Substitutions in a minibinder against an Actinomycetes virulence factor domain-containing protein

The target was a virulence factor domain-containing protein from Actinomycetes, or possibly one domain of it.

Target sequence: MSPRETGPQLSVIWWQDLPAQVVARDAARSARAELHPRFQRAIDRAAMGGGLAGADEYMEHWRTVTRPCGPDLDAEVAAEVAALEQAHPKERVEEIVRAVRDAREDTP

Starting binder sequence: MEEIKEEIRRVARDALYQYGVAMYAQADGLPPYKAMEYHEELEKLAENAEGYSEEELRDAIEDYQDSLEGMKKILKKALRRLAAQ

Co-folded model of the target and the binder:
């Protein structure tokens, strides 16, 4: 058991370089939010366009980045969602999708 | 708006068709799972289309179509593998 992990923490869930979800939790509760729907659509586009066929390969790309946060879990989640959306305008998202597709080299 | 809603529904039907292809091909992973999700999401988008700008709707349609094109390539390979058995 890790007592430090029971204090308020915020996690961002990524698929490769695309953010998908923000979760904040403490010992008693959690708060979560998904990013704008365009982000999940982008993850799907990258995976499908890259020829991803099996569930195992798709699951390998999920990662979680966690840091301490303040006690107002809903406010922490909302602030991180806003920051991630500002850092990932449409042009940046398109660059990431293209990079994922190109890196897979999954040719006919 | 009526044209956009009709286009959304057309893409929703294509997604449902791809679900059927995925089930026939016994595809696993993303295609069968996401095809049904896309169908349901597109149906809801059409029902609530007036709550979005036309630009937002076109962006969503383009995203779903792009993903469906990738899905179709995956499923075409699965179907060819079955045919070679």
């Amino acid at each position: 058991m890790s007592p430090r992990e029971t204090g308020p923490q915020l996690s961002v869930i990524w698929w490769q370089d695309l953010p998908a979800q923000v979760v904040a939790r403490d010992a008693a509760r959690s708060a979560r939010a998904e990013l704008h729907p365009r982000f999940q659509r982008a993850i799907d586009r990258a995976a499908m366009g890259g020829g991803l066929a099996g569930a195992d390969e798709y699951m390998e790309h999920w990662r979680t980045v966690t840091r301490p946060c303040g006690p107002d879990l809903d406010a922490e989640v909302a602030a991180e969602v806003a920051a991630l959306e500002q850092a990932h305008p449409k042009e940046r998202v398109e660059e990431i999708v293209r990079a994922v597709r190109d890196a897979r080299e999954d040719t006919p | 708006m009526e044209e956009i809603k009709e286009e959304i529904r057309r893409v929703a039907r294509d997604a449902l068709y791809q679900y059927g292809v995925a089930m026939y091909a016994q595809a696993d992973g993303l295609p069968p799972y996401k095809a049904m999700e896309y169908h349901e999401e597109l149906e809801k988008l059409a029902e609530n289309a007036e709550g979005y700008s036309e630009e937002e709707l076109r962006d969503a349609i383009e995203d779903y179509q792009d993903s469906l094109e990738g899905m179709k390539k995956i499923l075409k390979k699965a179907l060819r593998r079955l045919a070679a058995q």

All structures and binding changes described here were computed rather than measured.

The first candidate changed lysine 34 to glutamine in the binder's second helix. Predicted affinity fell sharply against the starting design, which remained the baseline. Lys34 had rested against target Asp44 and Met48 and formed a salt bridge with Asp44. The variant could not be placed reliably on the target, so its contacts were unknown, but loss of the positive charge was a plausible cause.

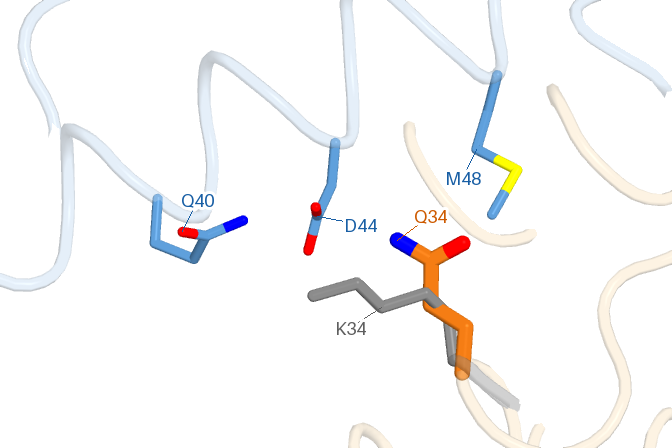
Lysine 34 to glutamine, overlaid on the baseline pose, with the old side chain in gray, the new one in orange and target Gln40, Asp44 and Met48 in blue. The close-ups each come from a single predicted structure, whose polar contacts are dashed; some don't hold up in repeat predictions, and the text doesn't count them.

Isoleucine 74 to lysine, in the binder's third helix, was modelled as a strongly affinity-reducing change. Ile74 had lain against target Met48, Gly51 and Ala53, and no dependable binding geometry emerged for the variant. This largely nonpolar patch probably offered little to compensate for burying a charged group.

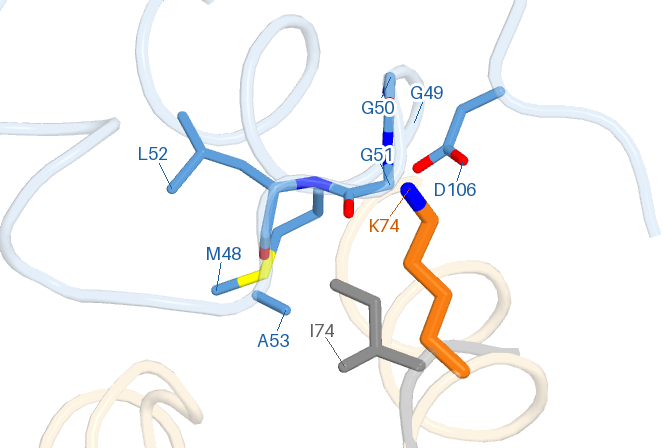
Isoleucine 74 to lysine, overlaid on the baseline pose near target Met48, Gly51 and Ala53.

Lysine 34 to threonine in the binder was expected to lower affinity substantially. As with glutamine, the arrangement of the complex was uncertain. Threonine is short, branched and neutral, and the similar result for such different side chains suggested that the missing salt bridge to target Asp44 mattered.

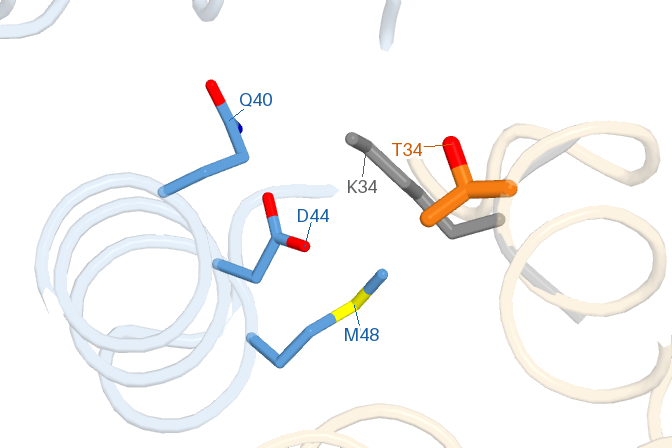
Lysine 34 to threonine, overlaid on the baseline pose near target Gln40, Asp44 and Met48.

Under the substitution of tyrosine 64 to tryptophan, in the binder's third helix, interaction was predicted to be strongly disfavoured. Tyr64 had leaned on target Arg41, whereas the variant had no reliable placement. Either aromatic ring can lie against arginine, so the larger indole may simply have fitted this site poorly.

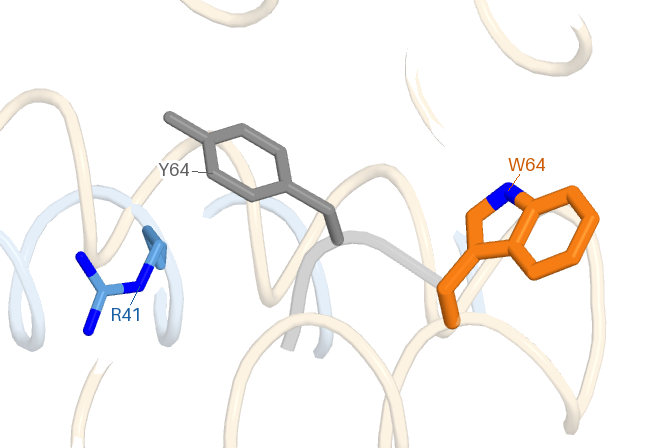
Tyrosine 64 to tryptophan, overlaid on the baseline pose beside target Arg41.

Once alanine 60 to serine was introduced into the same binder helix, computed affinity was much lower. Ala60 had only grazed target Arg41, and the variant's position on the target was unresolved. Serine is more polar and less favourable to helices than alanine, but the slight original contact did not explain so large an effect.

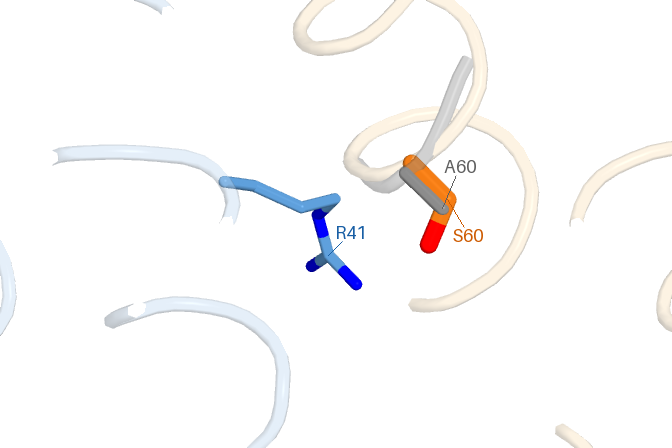
Alanine 60 to serine, overlaid on the baseline pose beside target Arg41.

With glycine 29 to proline at the start of its second helix, the binder was predicted to outbind the baseline. Gly29 had skimmed target Ala53, Gly54 and Ala55. Pro29 made no persistent contact itself, but its neighbours gained packing, binder Asp28 against target Gly54 and binder Leu30 against target Ala53. Proline restricts the backbone and is often tolerated where a helix begins, so it may have held these neighbours in place. This candidate became the baseline.

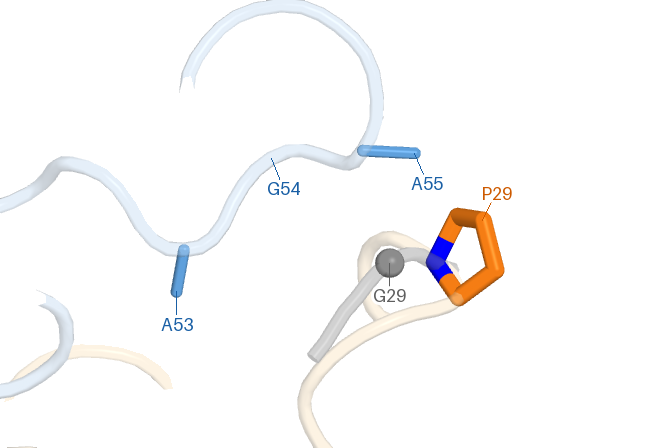
Glycine 29 to proline, with target Ala53, Gly54 and Ala55.

The next candidate changed glycine 70 to tyrosine in the binder's third helix, and predicted affinity diminished greatly. Gly70 had sat just within reach of target Met48 and Gly49, and the variant gave no trustworthy complex. A bulky ring in place of a hydrogen probably obstructed the close approach of the two proteins.

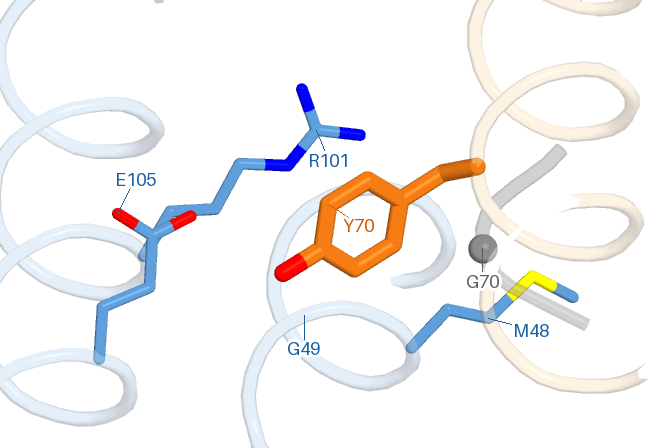
Glycine 70 to tyrosine, with target Met48, Gly49, Arg101 and Glu105.

In the modelled complex, tyrosine 38 to leucine in the binder's second helix was a strongly affinity-reducing change. Tyr38 had both packed against target Asp44 and hydrogen-bonded to it. Leu38 kept no lasting contact, and the binder adopted a different pose. Leucine has no hydroxyl to offer a carboxylate, which may have deprived the helix of an anchor.

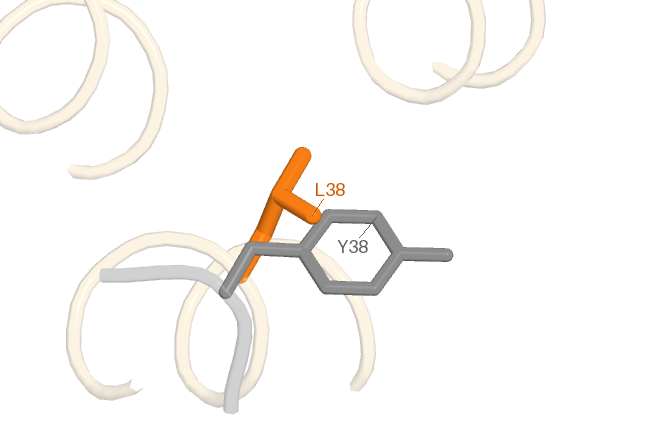
Tyrosine 38 to leucine, with the earlier binder overlaid on the new pose and no target residue near enough to draw.

Tyrosine 38 to methionine in the binder was expected to lower affinity by a wide margin. The pose again changed, leaving Met38 without a regular partner on the target. Since neither a branched nor a flexible nonpolar side chain could stand in for tyrosine, its hydrogen bond to target Asp44, its ring or both appeared important.

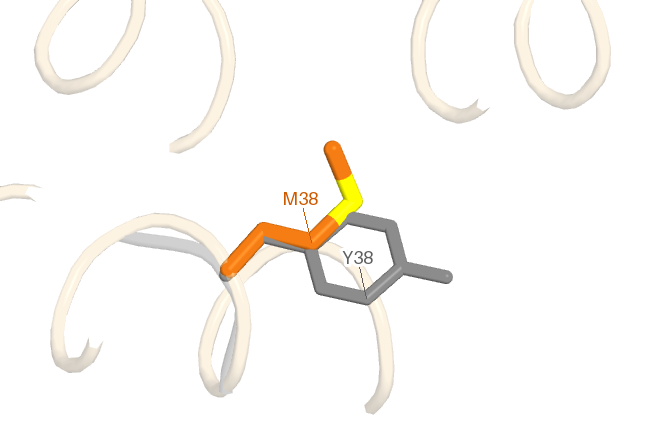
Tyrosine 38 to methionine, with the earlier binder overlaid on the new pose and no target residue in drawing range.

Under the substitution of aspartate 66 to arginine, in the binder's third helix, modelled binding was heavily disfavoured. Asp66 had lain against target Arg45 and formed salt bridges with target Arg45 and Arg101. The variant settled in a different orientation in which Arg66 did not consistently reach the target, as might follow from turning attraction into repulsion.

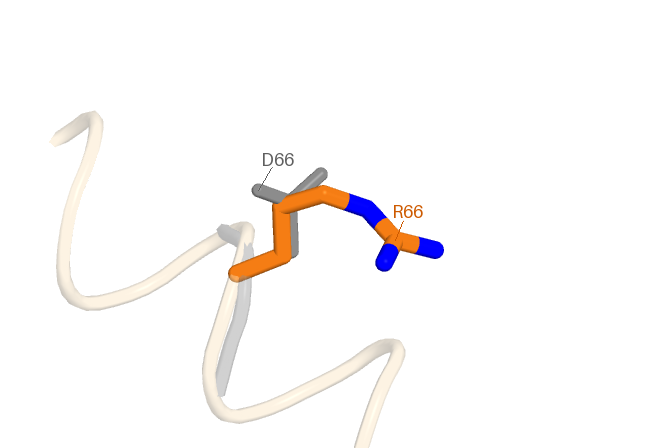
Aspartate 66 to arginine, with the earlier binder overlaid on the new pose and no target residue close enough to show.

Once glutamate 37 to glutamine was introduced into the binder's second helix, predicted affinity was higher. Glu37 had placed a negative charge near target Asp44, whereas the similarly sized, neutral Gln37 merely brushed that residue. Relief of repulsion was the likely benefit, although other contacts also shifted. Binder Asp28 moved from target Gly54 to Ala53, and binder Leu30 gained packing with target Met48 and Leu52. Binder Lys34 left target Met48, and binder Asp63 was no longer near the like charge of target Glu94. The substitution joined Pro29 in the baseline.

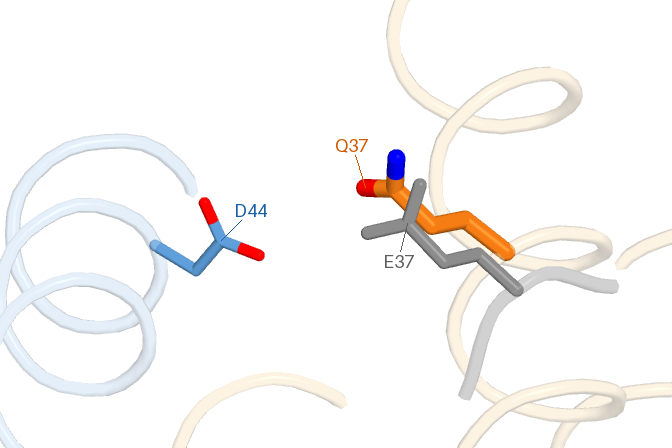
Glutamate 37 to glutamine, with target Asp44.

With serine 67 to asparagine in its third helix, the binder was predicted to fall far short of the baseline. Ser67 had contacted target Arg45 and Met48 and hydrogen-bonded to the Arg45 backbone. Asn67 bonded to the backbone of target Arg41 as well as Arg45, and lay against Asp44 and Arg45. Binder Lys34 and Tyr38 gained packing with target Met48, while binder Asp63 lost its packing with target Arg45. The larger amide may have crowded the site, but the contacts did not clearly account for the decline.

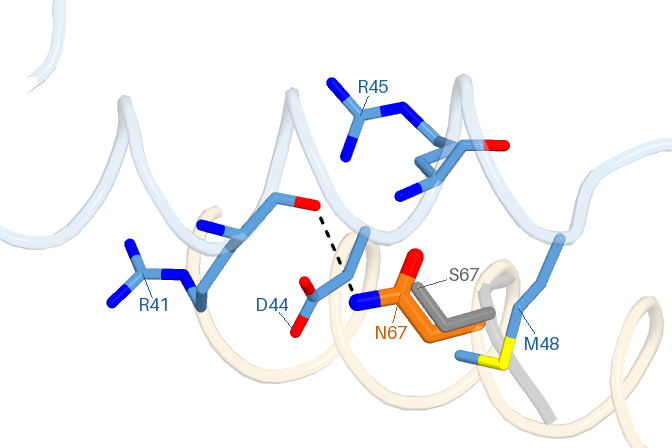
Serine 67 to asparagine, with target Arg41, Asp44, Arg45 and Met48.

For proline 31 to isoleucine, early in the binder's second helix, computed affinity improved over the baseline. Pro31 had rested on target Ala53, whereas Ile31 met target Met48, a suitable partner for a branched hydrocarbon. Binder Asp28 regained target Gly54 and formed a hydrogen bond to the backbone of target Ala55. Binder Leu30 shifted from target Met48 and Leu52 to Gly54 and lost a backbone hydrogen bond with target Ala53. Both the new nonpolar contact and this rearrangement may have contributed. Ile31 was carried forward with Pro29 and Gln37.

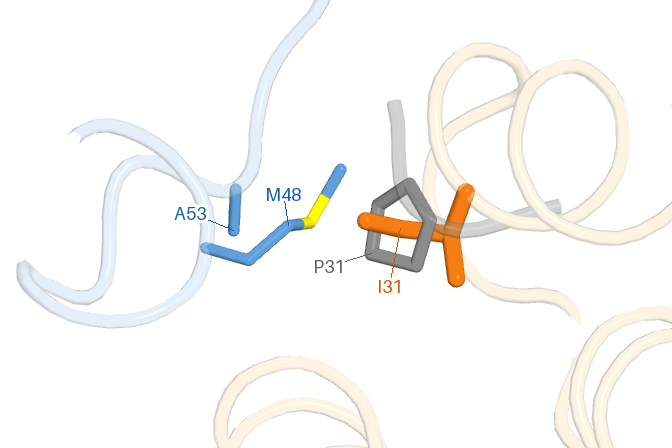
Proline 31 to isoleucine, with target Met48 and Ala53.

Aspartate 28 to leucine, in the loop before the binder's second helix, was computed to be a strongly affinity-reducing change. Asp28 had fitted against target Gly54 and hydrogen-bonded to the backbone of target Ala55. Leu28 made only glancing contact with target Ala53 and Gly54, and binder Lys34 lost its packing and hydrogen bond with target Tyr58. A leucine side chain cannot accept a hydrogen bond, which probably loosened this edge of the interface.

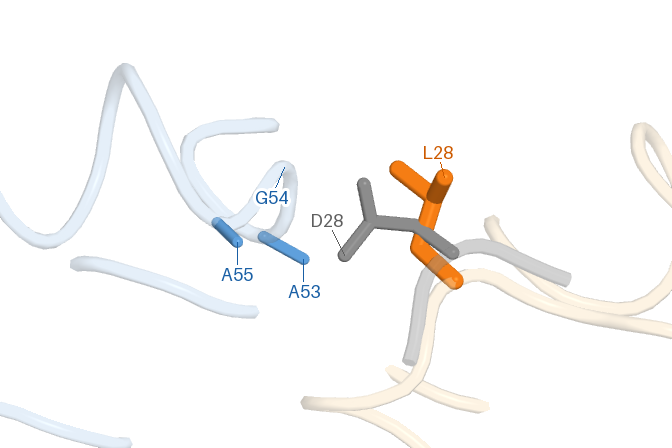
Aspartate 28 to leucine, with target Ala53, Gly54 and Ala55.

Aspartate 66 to arginine in the binder, now made on the updated baseline, was expected to lower affinity greatly. Arg66 stayed against target Arg45 and formed a salt bridge with target Glu94. However, the bridges to target Arg45 and Arg101 were gone, and a like charge now sat beside Arg45. The new pairing apparently could not offset the charge reversal.

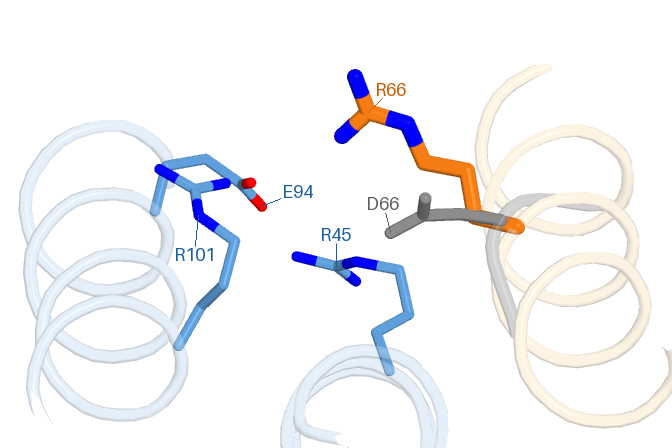
Aspartate 66 to arginine, with target Arg45, Glu94 and Arg101.

Under the substitution of aspartate 59 to glutamate, in the binder's third helix, predicted binding was essentially unaffected. Asp59 had formed a salt bridge with target Lys90, whereas Glu59 only lightly contacted target Arg41 and Lys90. The exact geometry of that bridge seemed to matter little, at least while the negative charge remained. The baseline kept Asp59.

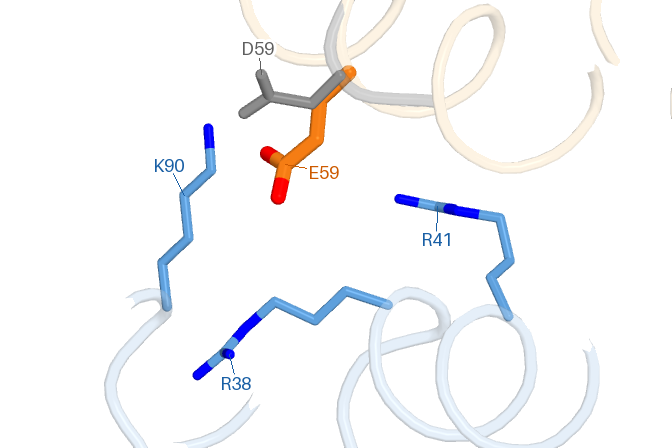
Aspartate 59 to glutamate, with target Arg38, Arg41 and Lys90.

Once alanine 60 to aspartate was in the binder sequence, modelled affinity was lower. Where alanine had scarcely reached target Arg41, Asp60 pressed against it and formed a salt bridge. Elsewhere, binder Leu30 lost target Gly54, and binder Lys34 lost its packing and hydrogen bond with target Tyr58. Accommodating the new pair may have shifted the binder at the expense of its second helix.

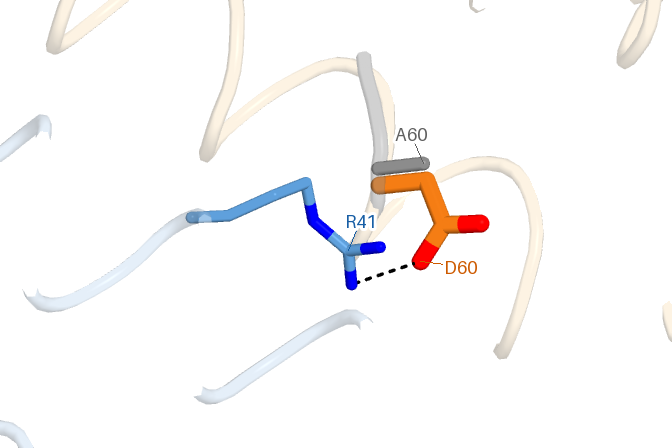
Alanine 60 to aspartate, with target Arg41.

With lysine 34 to tyrosine, the binder was expected to underperform the baseline severely. Tyr34 preserved contact with target Met48 and a hydrogen bond to target Tyr58, but no longer packed against Tyr58 or engaged target Asp44. Binder Asp28 also lost its bond to the target Ala55 backbone, and binder Leu30 left target Gly54. Together with glutamine and threonine, this pointed to a need for positive charge opposite Asp44.

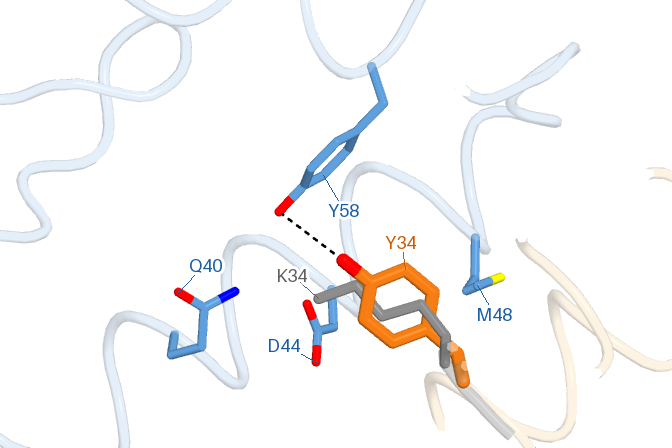
Lysine 34 to tyrosine, with target Gln40, Asp44, Met48 and Tyr58.

For alanine 60 to phenylalanine in the binder, predicted affinity dropped far below the baseline. Phe60 turned a marginal contact with target Arg41 into full packing, which did not itself explain the loss. Serine, aspartate and phenylalanine are all larger than alanine and less favourable to helices, so limited room or helix stability may have governed this position. Ala60 was retained.

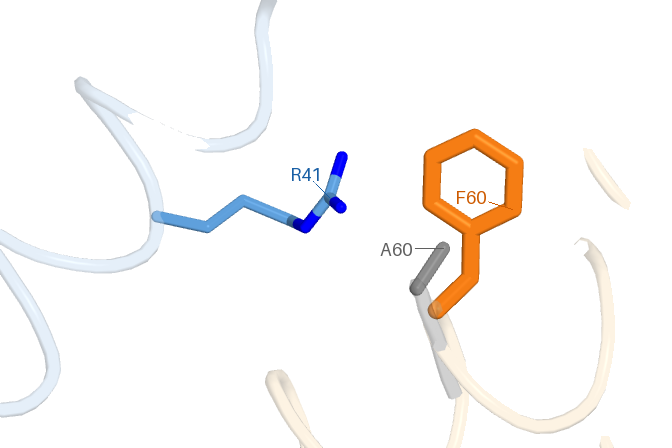
Alanine 60 to phenylalanine, with target Arg41.

The best design combined glycine 29 to proline, proline 31 to isoleucine and glutamate 37 to glutamine. Its predicted binding was far better than that of the starting design, and its interface was modelled with confidence.

Final binder sequence: MEEIKEEIRRVARDALYQYGVAMYAQADPLIPYKAMQYHEELEKLAENAEGYSEEELRDAIEDYQDSLEGMKKILKKALRRLAAQ

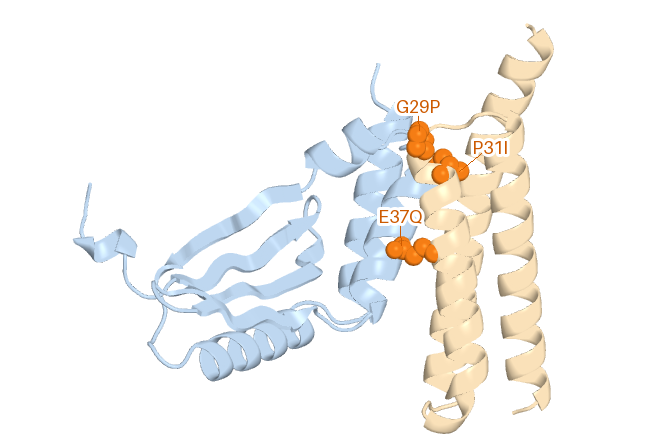
The whole final complex, with the target in pale blue, the binder in pale orange and the substituted side chains Pro29, Ile31 and Gln37 as orange spheres.

Overall, the predictions favoured a binder that complemented the charges along the target's helical face. Target Asp44 was best met by a positive Lys34 and a hydrogen-bonding Tyr38, with neutral glutamine rather than glutamate at binder position 37. Target Arg41, Arg45 and Arg101 were matched by the binder's acidic Asp63 and Asp66, although Asp63 again lay near target Glu94 in the final model. Binder Tyr64 rested on target Arg41, and the small Ser67 bonded to the target Arg45 backbone. Either acidic residue served at binder position 59, near target Lys90.

Around target Met48 and the following loop, the favoured surface was nonpolar, supplied by binder Leu30, Ile31, Met71 and Ile74, though Leu30 and Met71 were never varied. At its edge, the predictions preferred a hydrogen-bond acceptor at binder position 28, facing the target Ala55 backbone, and proline at position 29. They argued against positive charge at binder positions 66 and 74, removal of the polar groups at 28, 34 and 38, and larger side chains at 60, 64, 67 and 70, even where a substitution added a salt bridge or hydrogen bond.